Engineer: The target is a bacterial mRNA interferase: MFKRGSVYLAKTRPVLIIQTDLLNATQHTTVTILPLTTQLIDNSYPLRYRLKKREKLQQTSEILCDQIRTIDINRLATQAIATLTQQELYEVEEQVKILLDFS

The starting minibinder is: NELIEKLEPLYRRQYNRSMRSQIREMKKKAKAGDKRGAAILKALEQLDAEETFRDDFEILLDFLDEEDIKARVQ

In silico complex, binder last:
Amino acid sequence: MFKRGSVYLAKTRPVLIIQTDLLNATQHTTVTILPLTTQLIDNSYPLRYRLKKREKLQQTSEILCDQIRTIDINRLATQAIATLTQQELYEVEEQVKILLDFS
Amino acid sequence: NELIEKLEPLYRRQYNRSMRSQIREMKKKAKAGDKRGAAILKALEQLDAEETFRDDFEILLDFLDEEDIKARVQ
């Protein structure tokens, strides 16, 4: 099952799943994600969230909080390469809320 | 790749227009006291234009297939 808060490879591009696990558990055919990049830009809040390397994510990366996409689940590798802590996921969510104009 | 070479200048023009428009609008929002607009403006001003274009173009290509590229360059 794809998990909200985990990073997967969409082909060669790491992506963070932000879609609710309620849908991920149902074999939903699409998944909503944020892409990651290794181009680091200091002071890019709220556009970007810096994620330190961990697990199989071998380079410190930035999550592009304004580049939300929905993709076919068949583009994703089945193994997560990294997982955000709950605090990290909360911080990403807060930046997405700013960019989507949610209260 | 010939399709990618045709797409790049088209996307660069769109990207440049979009960035100018974003900066202009966020300046108006920041001047009016909009804190979200001010934060976005500060972030936009940190971006290196060529490096960010290159990165955005590569990400775009990661999510387009050949048919999508053909449609955009025609």

Analyst: All the structures and binding effects here are predicted rather than measured.

Engineer: The first variant has histidine in place of Ala43 and tyrosine in place of Glu58. Ala43, in the binder's second helix, rests against target Ser44 and Leu47, while Glu58, in the third, grazes target Arg13. Is the pair a help, a hindrance, or neither?

Analyst: A predicted hindrance, so the starting design remains the parent. No reliable bound arrangement emerges. Histidine may be too bulky, but either substitution could be responsible.

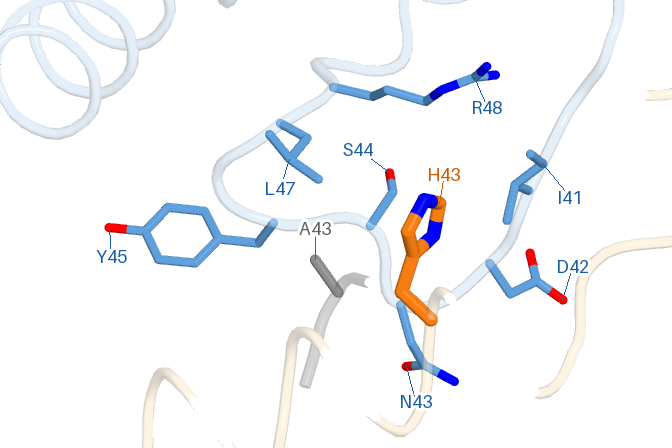
Histidine in place of Ala43 near target Ser44 and Leu47, with the old side chain gray, the new one orange and target residues blue. Each close-up shows one of several predicted models, with close polar atoms joined by dashes; a bond that most other predictions lack is treated as absent in the text.

Engineer: Binder Phe63, in the third helix, lies against target Arg13, Arg69 and Ile71. True or false: tryptophan in place of both Phe63 and Glu58 would boost affinity.

Analyst: False; predicted affinity drops sharply, and the binder cannot be placed with confidence. The larger ring may not fit at 63, though the two effects aren't separated.

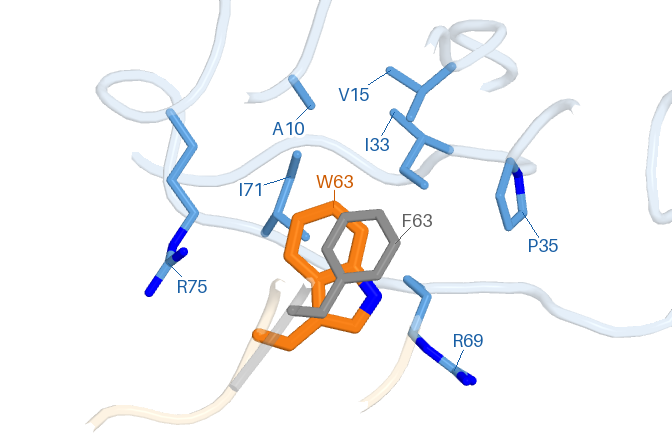
Tryptophan in place of Phe63, near target Val15, Ile33, Arg69 and Ile71.

Engineer: In the second helix, binder Arg36 touches target Ile98, forms a salt bridge with Asp101 and hydrogen-bonds to the Phe102 backbone. Binder Ala39 skims target Tyr45 and Pro46. Would histidine in place of Arg36, with threonine in place of Ala39, be a step backward?

Analyst: No, the prediction is more like standing still, so neither is kept. His36 retains only Ile98, Thr39 meets Tyr45, and binder Ile40 loses target Leu99. The new packing may offset the losses, or those contacts may matter little.

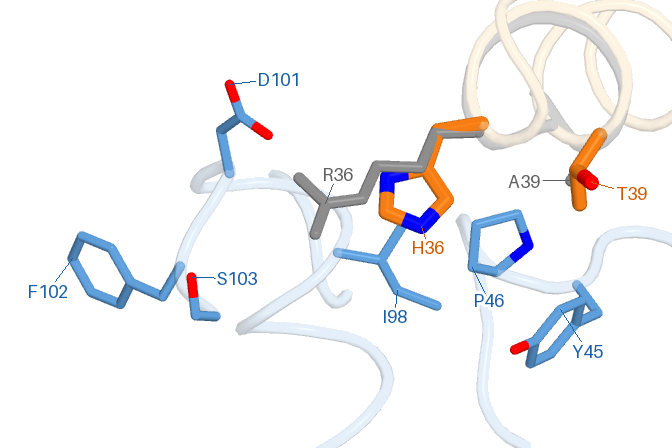
Histidine in place of Arg36 and threonine in place of Ala39, near target Tyr45, Ile98 and Asp101.

Engineer: The backbone of binder loop residue Glu51 hydrogen-bonds to target Gln39. What is your verdict on tyrosine in place of Glu51, with glutamate in place of Phe63: help, hindrance, or neither?

Analyst: Neither, really, as modelled, and the parent stays. Glu63 forms a salt bridge with target Arg69 but gives up Arg13 and Ile71. Target Arg13 also trades binder Asp62 for Asp55 and Glu58. New charge pairs may compensate for lost packing.

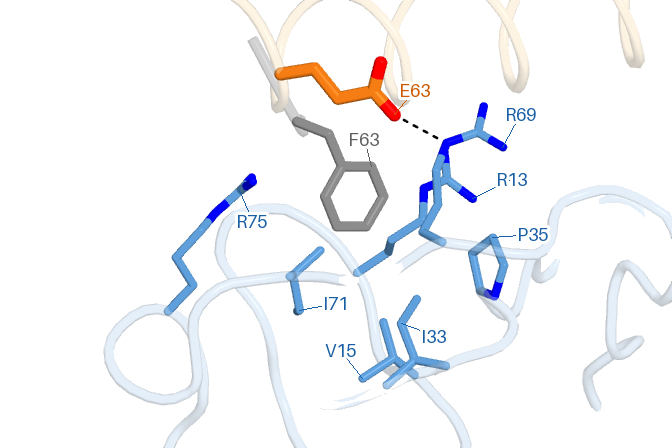
Glutamate in place of Phe63, near target Arg13, Arg69 and Ile71.

Engineer: True or false: leucine alone in place of Ala43, against target Ser44 and Leu47, would raise affinity.

Analyst: False; computed affinity goes down, with no dependable binding geometry. Leucine is nonpolar like alanine, which suggests that size is the problem.

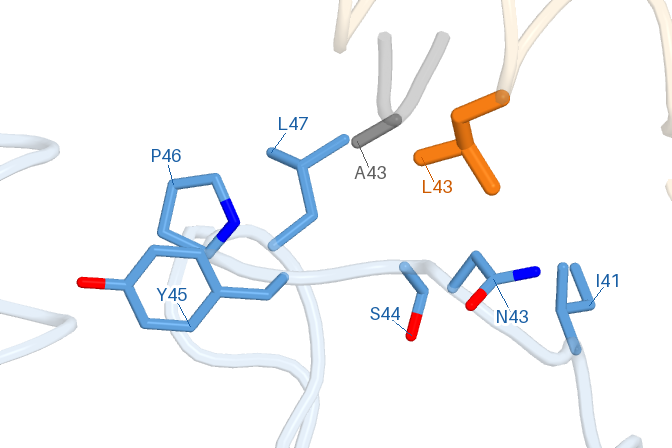
Leucine in place of Ala43, near target Ser44 and Leu47.

Engineer: Binder Leu44, in the second helix, touches target Leu47, while Leu60, in the binder's third, has no steady partner. Would phenylalanine in place of Leu44 and glutamate in place of Leu60 be a step backward?

Analyst: No, a predicted step forward, and this becomes the parent. Phe44 keeps the leucine contact, and Glu60 gains a salt bridge to target Arg69. The broader nonpolar surface and the complementary charge could each contribute.

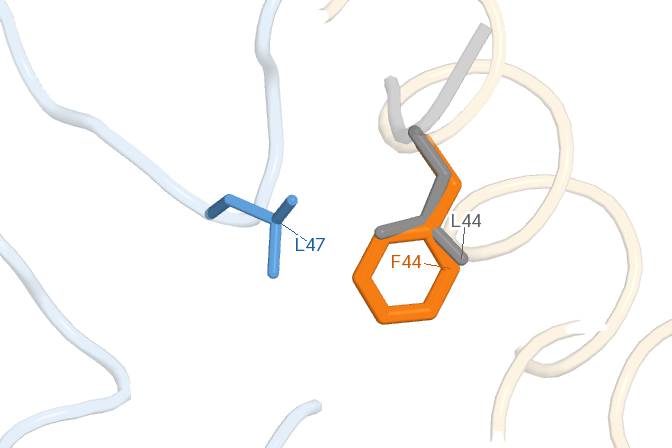
Phenylalanine in place of Leu44, beside target Leu47.

Engineer: Does serine in place of Ala43, again facing target Ser44 and Leu47, help, hinder, or do neither?

Analyst: It hinders predicted binding, although it keeps both contacts and adds a hydrogen bond to the target's Ser44 backbone. Burying a hydroxyl may cost more than that bond repays. Every replacement tried here is also larger than alanine, consistent with a tight space.

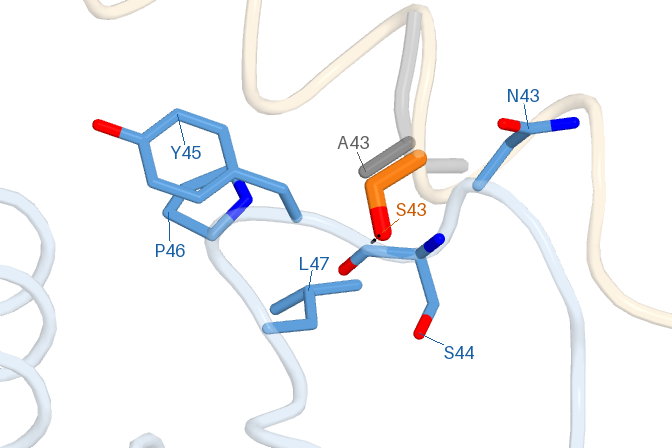
Serine in place of Ala43, near target Ser44 and Leu47.

Engineer: True or false: tyrosine in place of Arg36, which engages target Ile98, Asp101 and Phe102, would strengthen binding.

Analyst: False; expected affinity stays level, and arginine stays. Tyrosine keeps only the Ile98 contact, so packing there may count for more than the polar links.

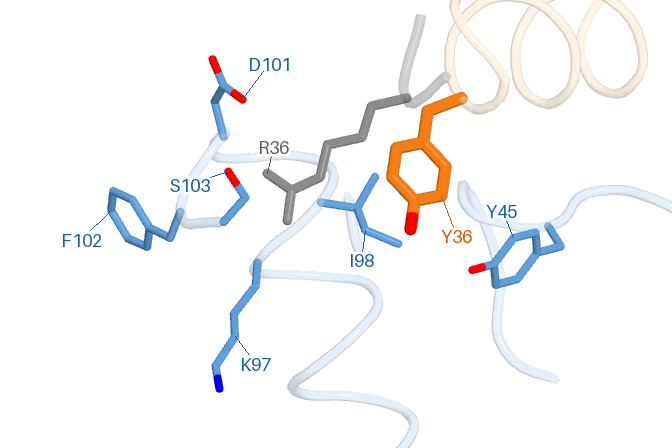
Tyrosine in place of Arg36, near target Ile98, Asp101 and Phe102.

Engineer: Would glutamine in place of Glu58, which only brushes target Arg13, set the binder back?

Analyst: No, it improves modelled binding and gives a new parent. Gln58 still hardly reaches Arg13. Elsewhere, binder Phe63 gains target Val15, and binder Asp55 loses its salt bridge to target Arg48. These contacts don't clearly explain the gain.

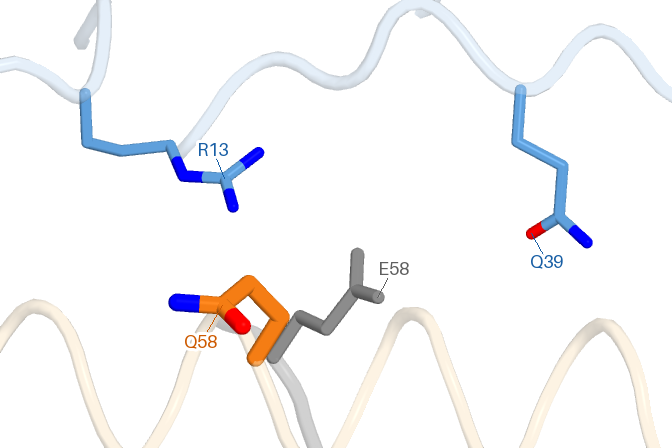
Glutamine in place of Glu58, near target Arg13 and Gln39.

Engineer: Binder Asp62, in the third helix, lies against target Arg13 in a salt bridge, and its backbone hydrogen-bonds to target Arg75. How about glutamate in place of Asp62, with isoleucine in place of Gln58: help, hindrance, or neither?

Analyst: A large predicted hindrance. Glu62 keeps the Arg75 bond but turns to target Thr12, while Arg13 pairs with binder Asp55. Binder Phe63 loses target Arg13 and Val15. The longer acid may unsettle this patch, though isoleucine could share the blame.

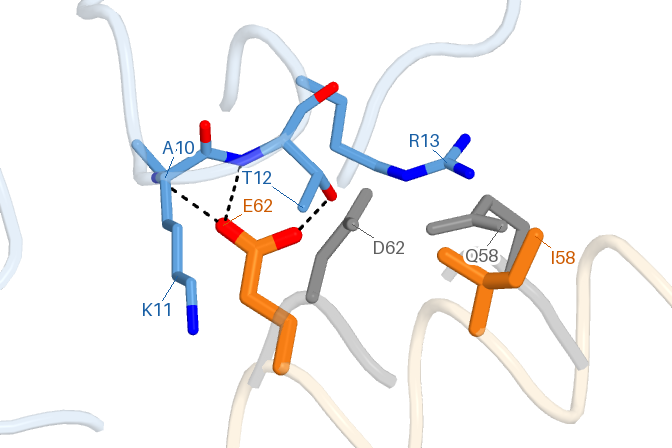
Glutamate in place of Asp62 and isoleucine in place of Gln58, near target Thr12 and Arg13.

Engineer: Binder Glu51 now rests on target Gln39. True or false: tyrosine in place of Glu51, by itself, would boost affinity.

Analyst: False; computed affinity is about the same, so it isn't adopted. Tyr51 touches Gln39 and bonds to it through the binder's backbone, so the ring seems to add little.

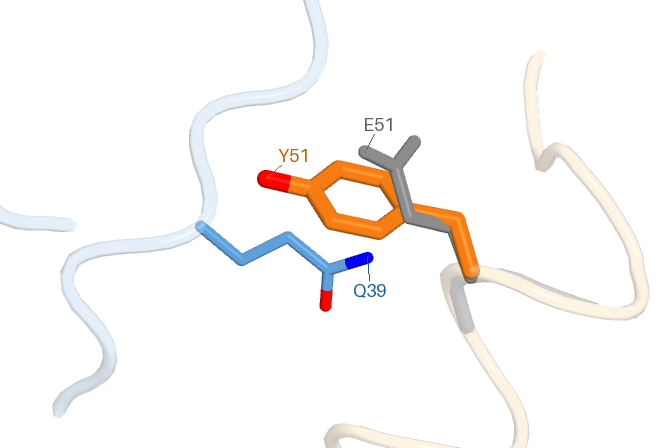
Tyrosine in place of Glu51, beside target Gln39.

Engineer: Would aspartate in place of Glu51, at that same contact, be a step backward?

Analyst: No, a step forward in the predictions, making it the parent. Asp51 scarcely reaches Gln39, but binder Glu50 and Thr52 now meet target Ile41, and binder Phe63 gains target Pro35. Binder Arg36 loses its bond to target Phe102. The shorter side chain may let the loop's neighbours settle closer.

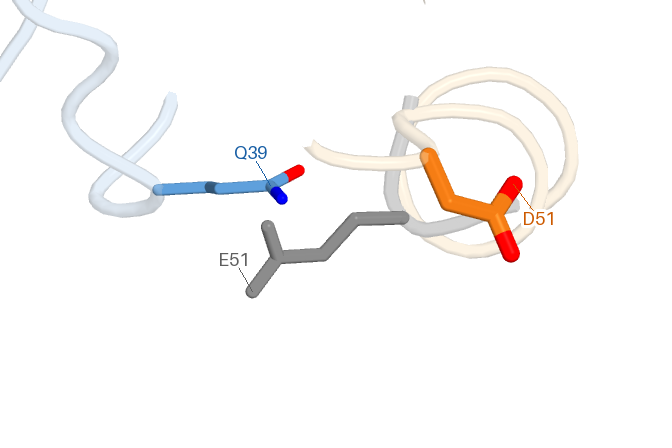
Aspartate in place of Glu51, beside target Gln39.

Engineer: Binder Arg36 now touches only target Ile98. Is asparagine in place of Arg36 a help, a hindrance, or neither?

Analyst: A hindrance, as modelled. Asn36 still touches Ile98, but the newly gained contacts with target Ile41 and Pro35 vanish. Since histidine and tyrosine are tolerated in earlier parents, this position may need more packing surface than asparagine offers.

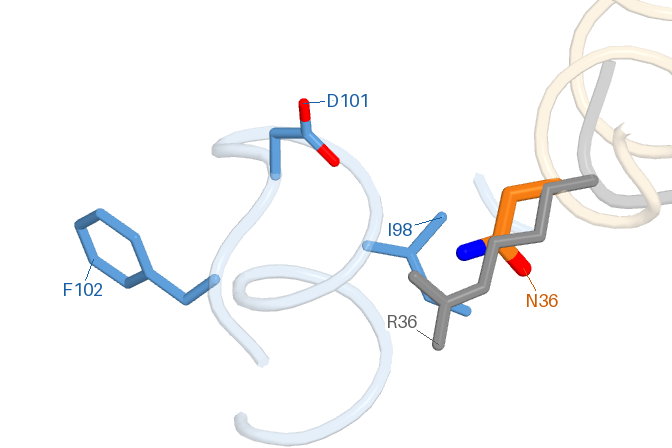
Asparagine in place of Arg36, near target Ile98, Asp101 and Phe102.

Engineer: Binder Ile59, in the third helix, sits on target Arg13 and Pro35. Binder Phe63 now touches both, plus target Val15, Ile33, Arg69 and Ile71. True or false: lysine in place of Ile59, with tyrosine in place of Phe63, would raise affinity.

Analyst: False; predicted affinity falls. Lys59 adds target Leu64 and a hydrogen bond to Gln67, but Tyr63 keeps only Arg69 and Ile71, and binder Asp62 loses Arg13. Either new polar group may suit this largely nonpolar patch poorly.

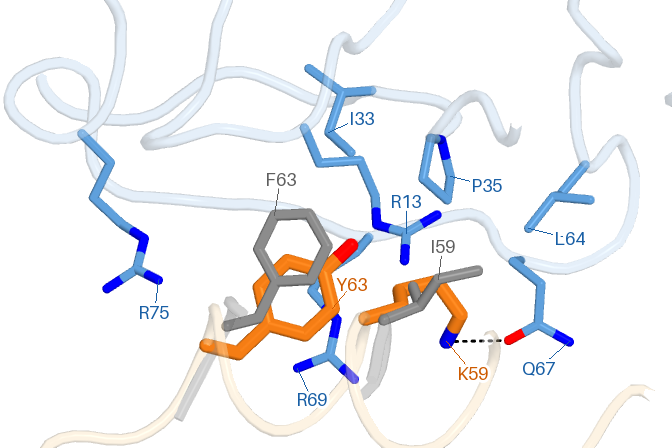
Lysine in place of Ile59 and tyrosine in place of Phe63, near target Arg13, Pro35, Gln67 and Arg69.

Engineer: Would aspartate in place of Ile59, over target Arg13 and Pro35, be a step backward?

Analyst: Yes, modelled binding worsens greatly, and no convincing complex forms. Aspartate probably removes nonpolar packing and buries a charge, a cost the nearby arginine apparently cannot cover.

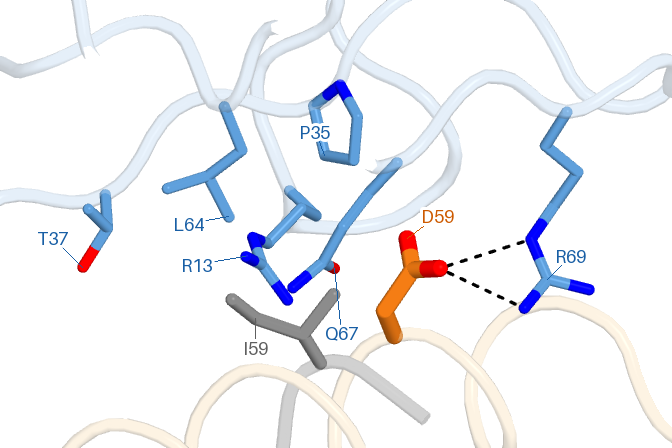
Aspartate in place of Ile59, near target Arg13, Pro35 and Leu64.

Engineer: What is your verdict on leucine in place of Phe44, restoring the original residue against target Leu47: help, hindrance, or neither?

Analyst: A hindrance to computed binding. Leucine keeps that contact, but binder Glu50 and Thr52 lose target Ile41. With binder Glu60 still present, this isolates a benefit from phenylalanine, perhaps in seating the helix.

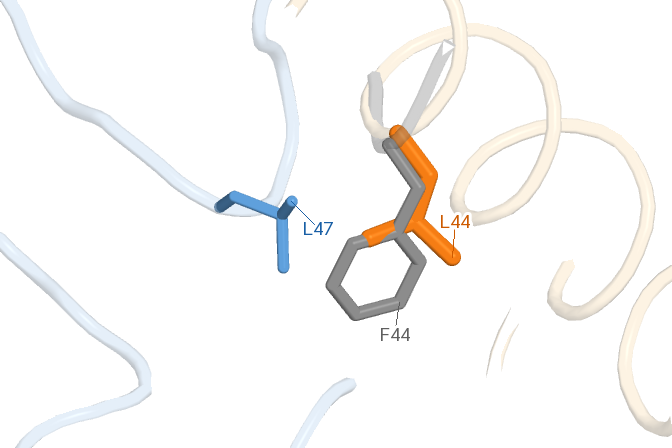
Leucine in place of Phe44, beside target Leu47.

Engineer: True or false: serine in place of Ala39, at the fringe of target Tyr45 and Pro46, would boost affinity.

Analyst: False; expected affinity stays level, and alanine is kept. Serine makes the same glancing contact, probably too light to matter.

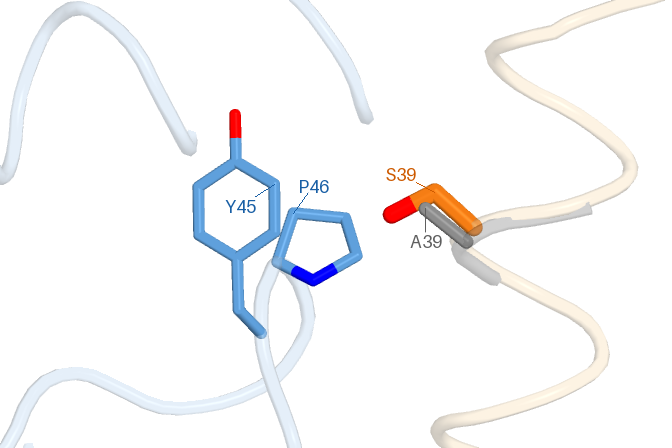
Serine in place of Ala39, near target Tyr45 and Pro46.

Engineer: Which design comes out best overall?

Analyst: The one carrying Phe44, Asp51, Gln58 and Glu60. It is predicted to bind far better than the start, with a confidently modelled interface: NELIEKLEPLYRRQYNRSMRSQIREMKKKAKAGDKRGAAILKAFEQLDAEDTFRDDFQIELDFLDEEDIKARVQ

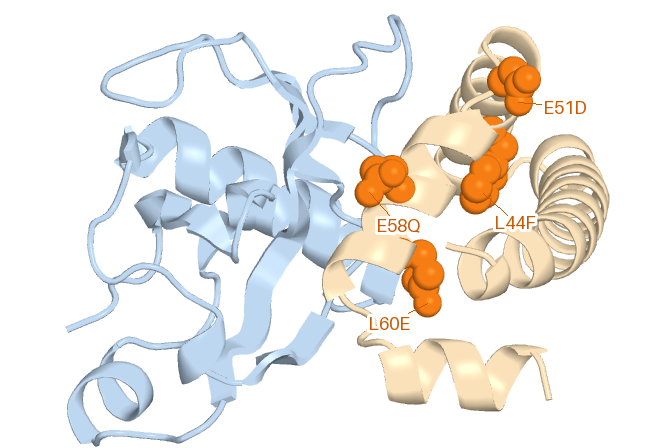
The final complex, with the target pale blue, the binder pale orange and side chains that differ from the start as orange spheres.

Engineer: What does this target want from a binder?

Analyst: The predictions favor two helices with nonpolar contacts bordered by acidic residues. On the binder's second helix, they favor a sizeable side chain at 36 against target Ile98, and alanine at 43 and phenylalanine at 44 against target Leu47. Binder Ile40 covers target Pro46 and Leu99, and binder Leu47 meets target Ile41 and Leu47, though neither position is varied.

On the third helix, they favor Ile59 and Phe63 over the patch around target Pro35. Alongside, binder Glu60 and Asp62 pair with target Arg69 and Arg13, and binder Asp55 and Asp56 hydrogen-bond to target Thr37 and Gln67, although no variant isolates these acids' contributions. Aspartate at binder position 51 and glutamine at 58 are preferred to glutamate despite little direct contact.

The predictions argue against enlarging binder Ala43, shrinking Arg36 to asparagine or putting a charge at 59, especially aspartate. Less certainly, because the evidence comes from paired substitutions, they disfavor larger rings at 63 and a longer acid at 62.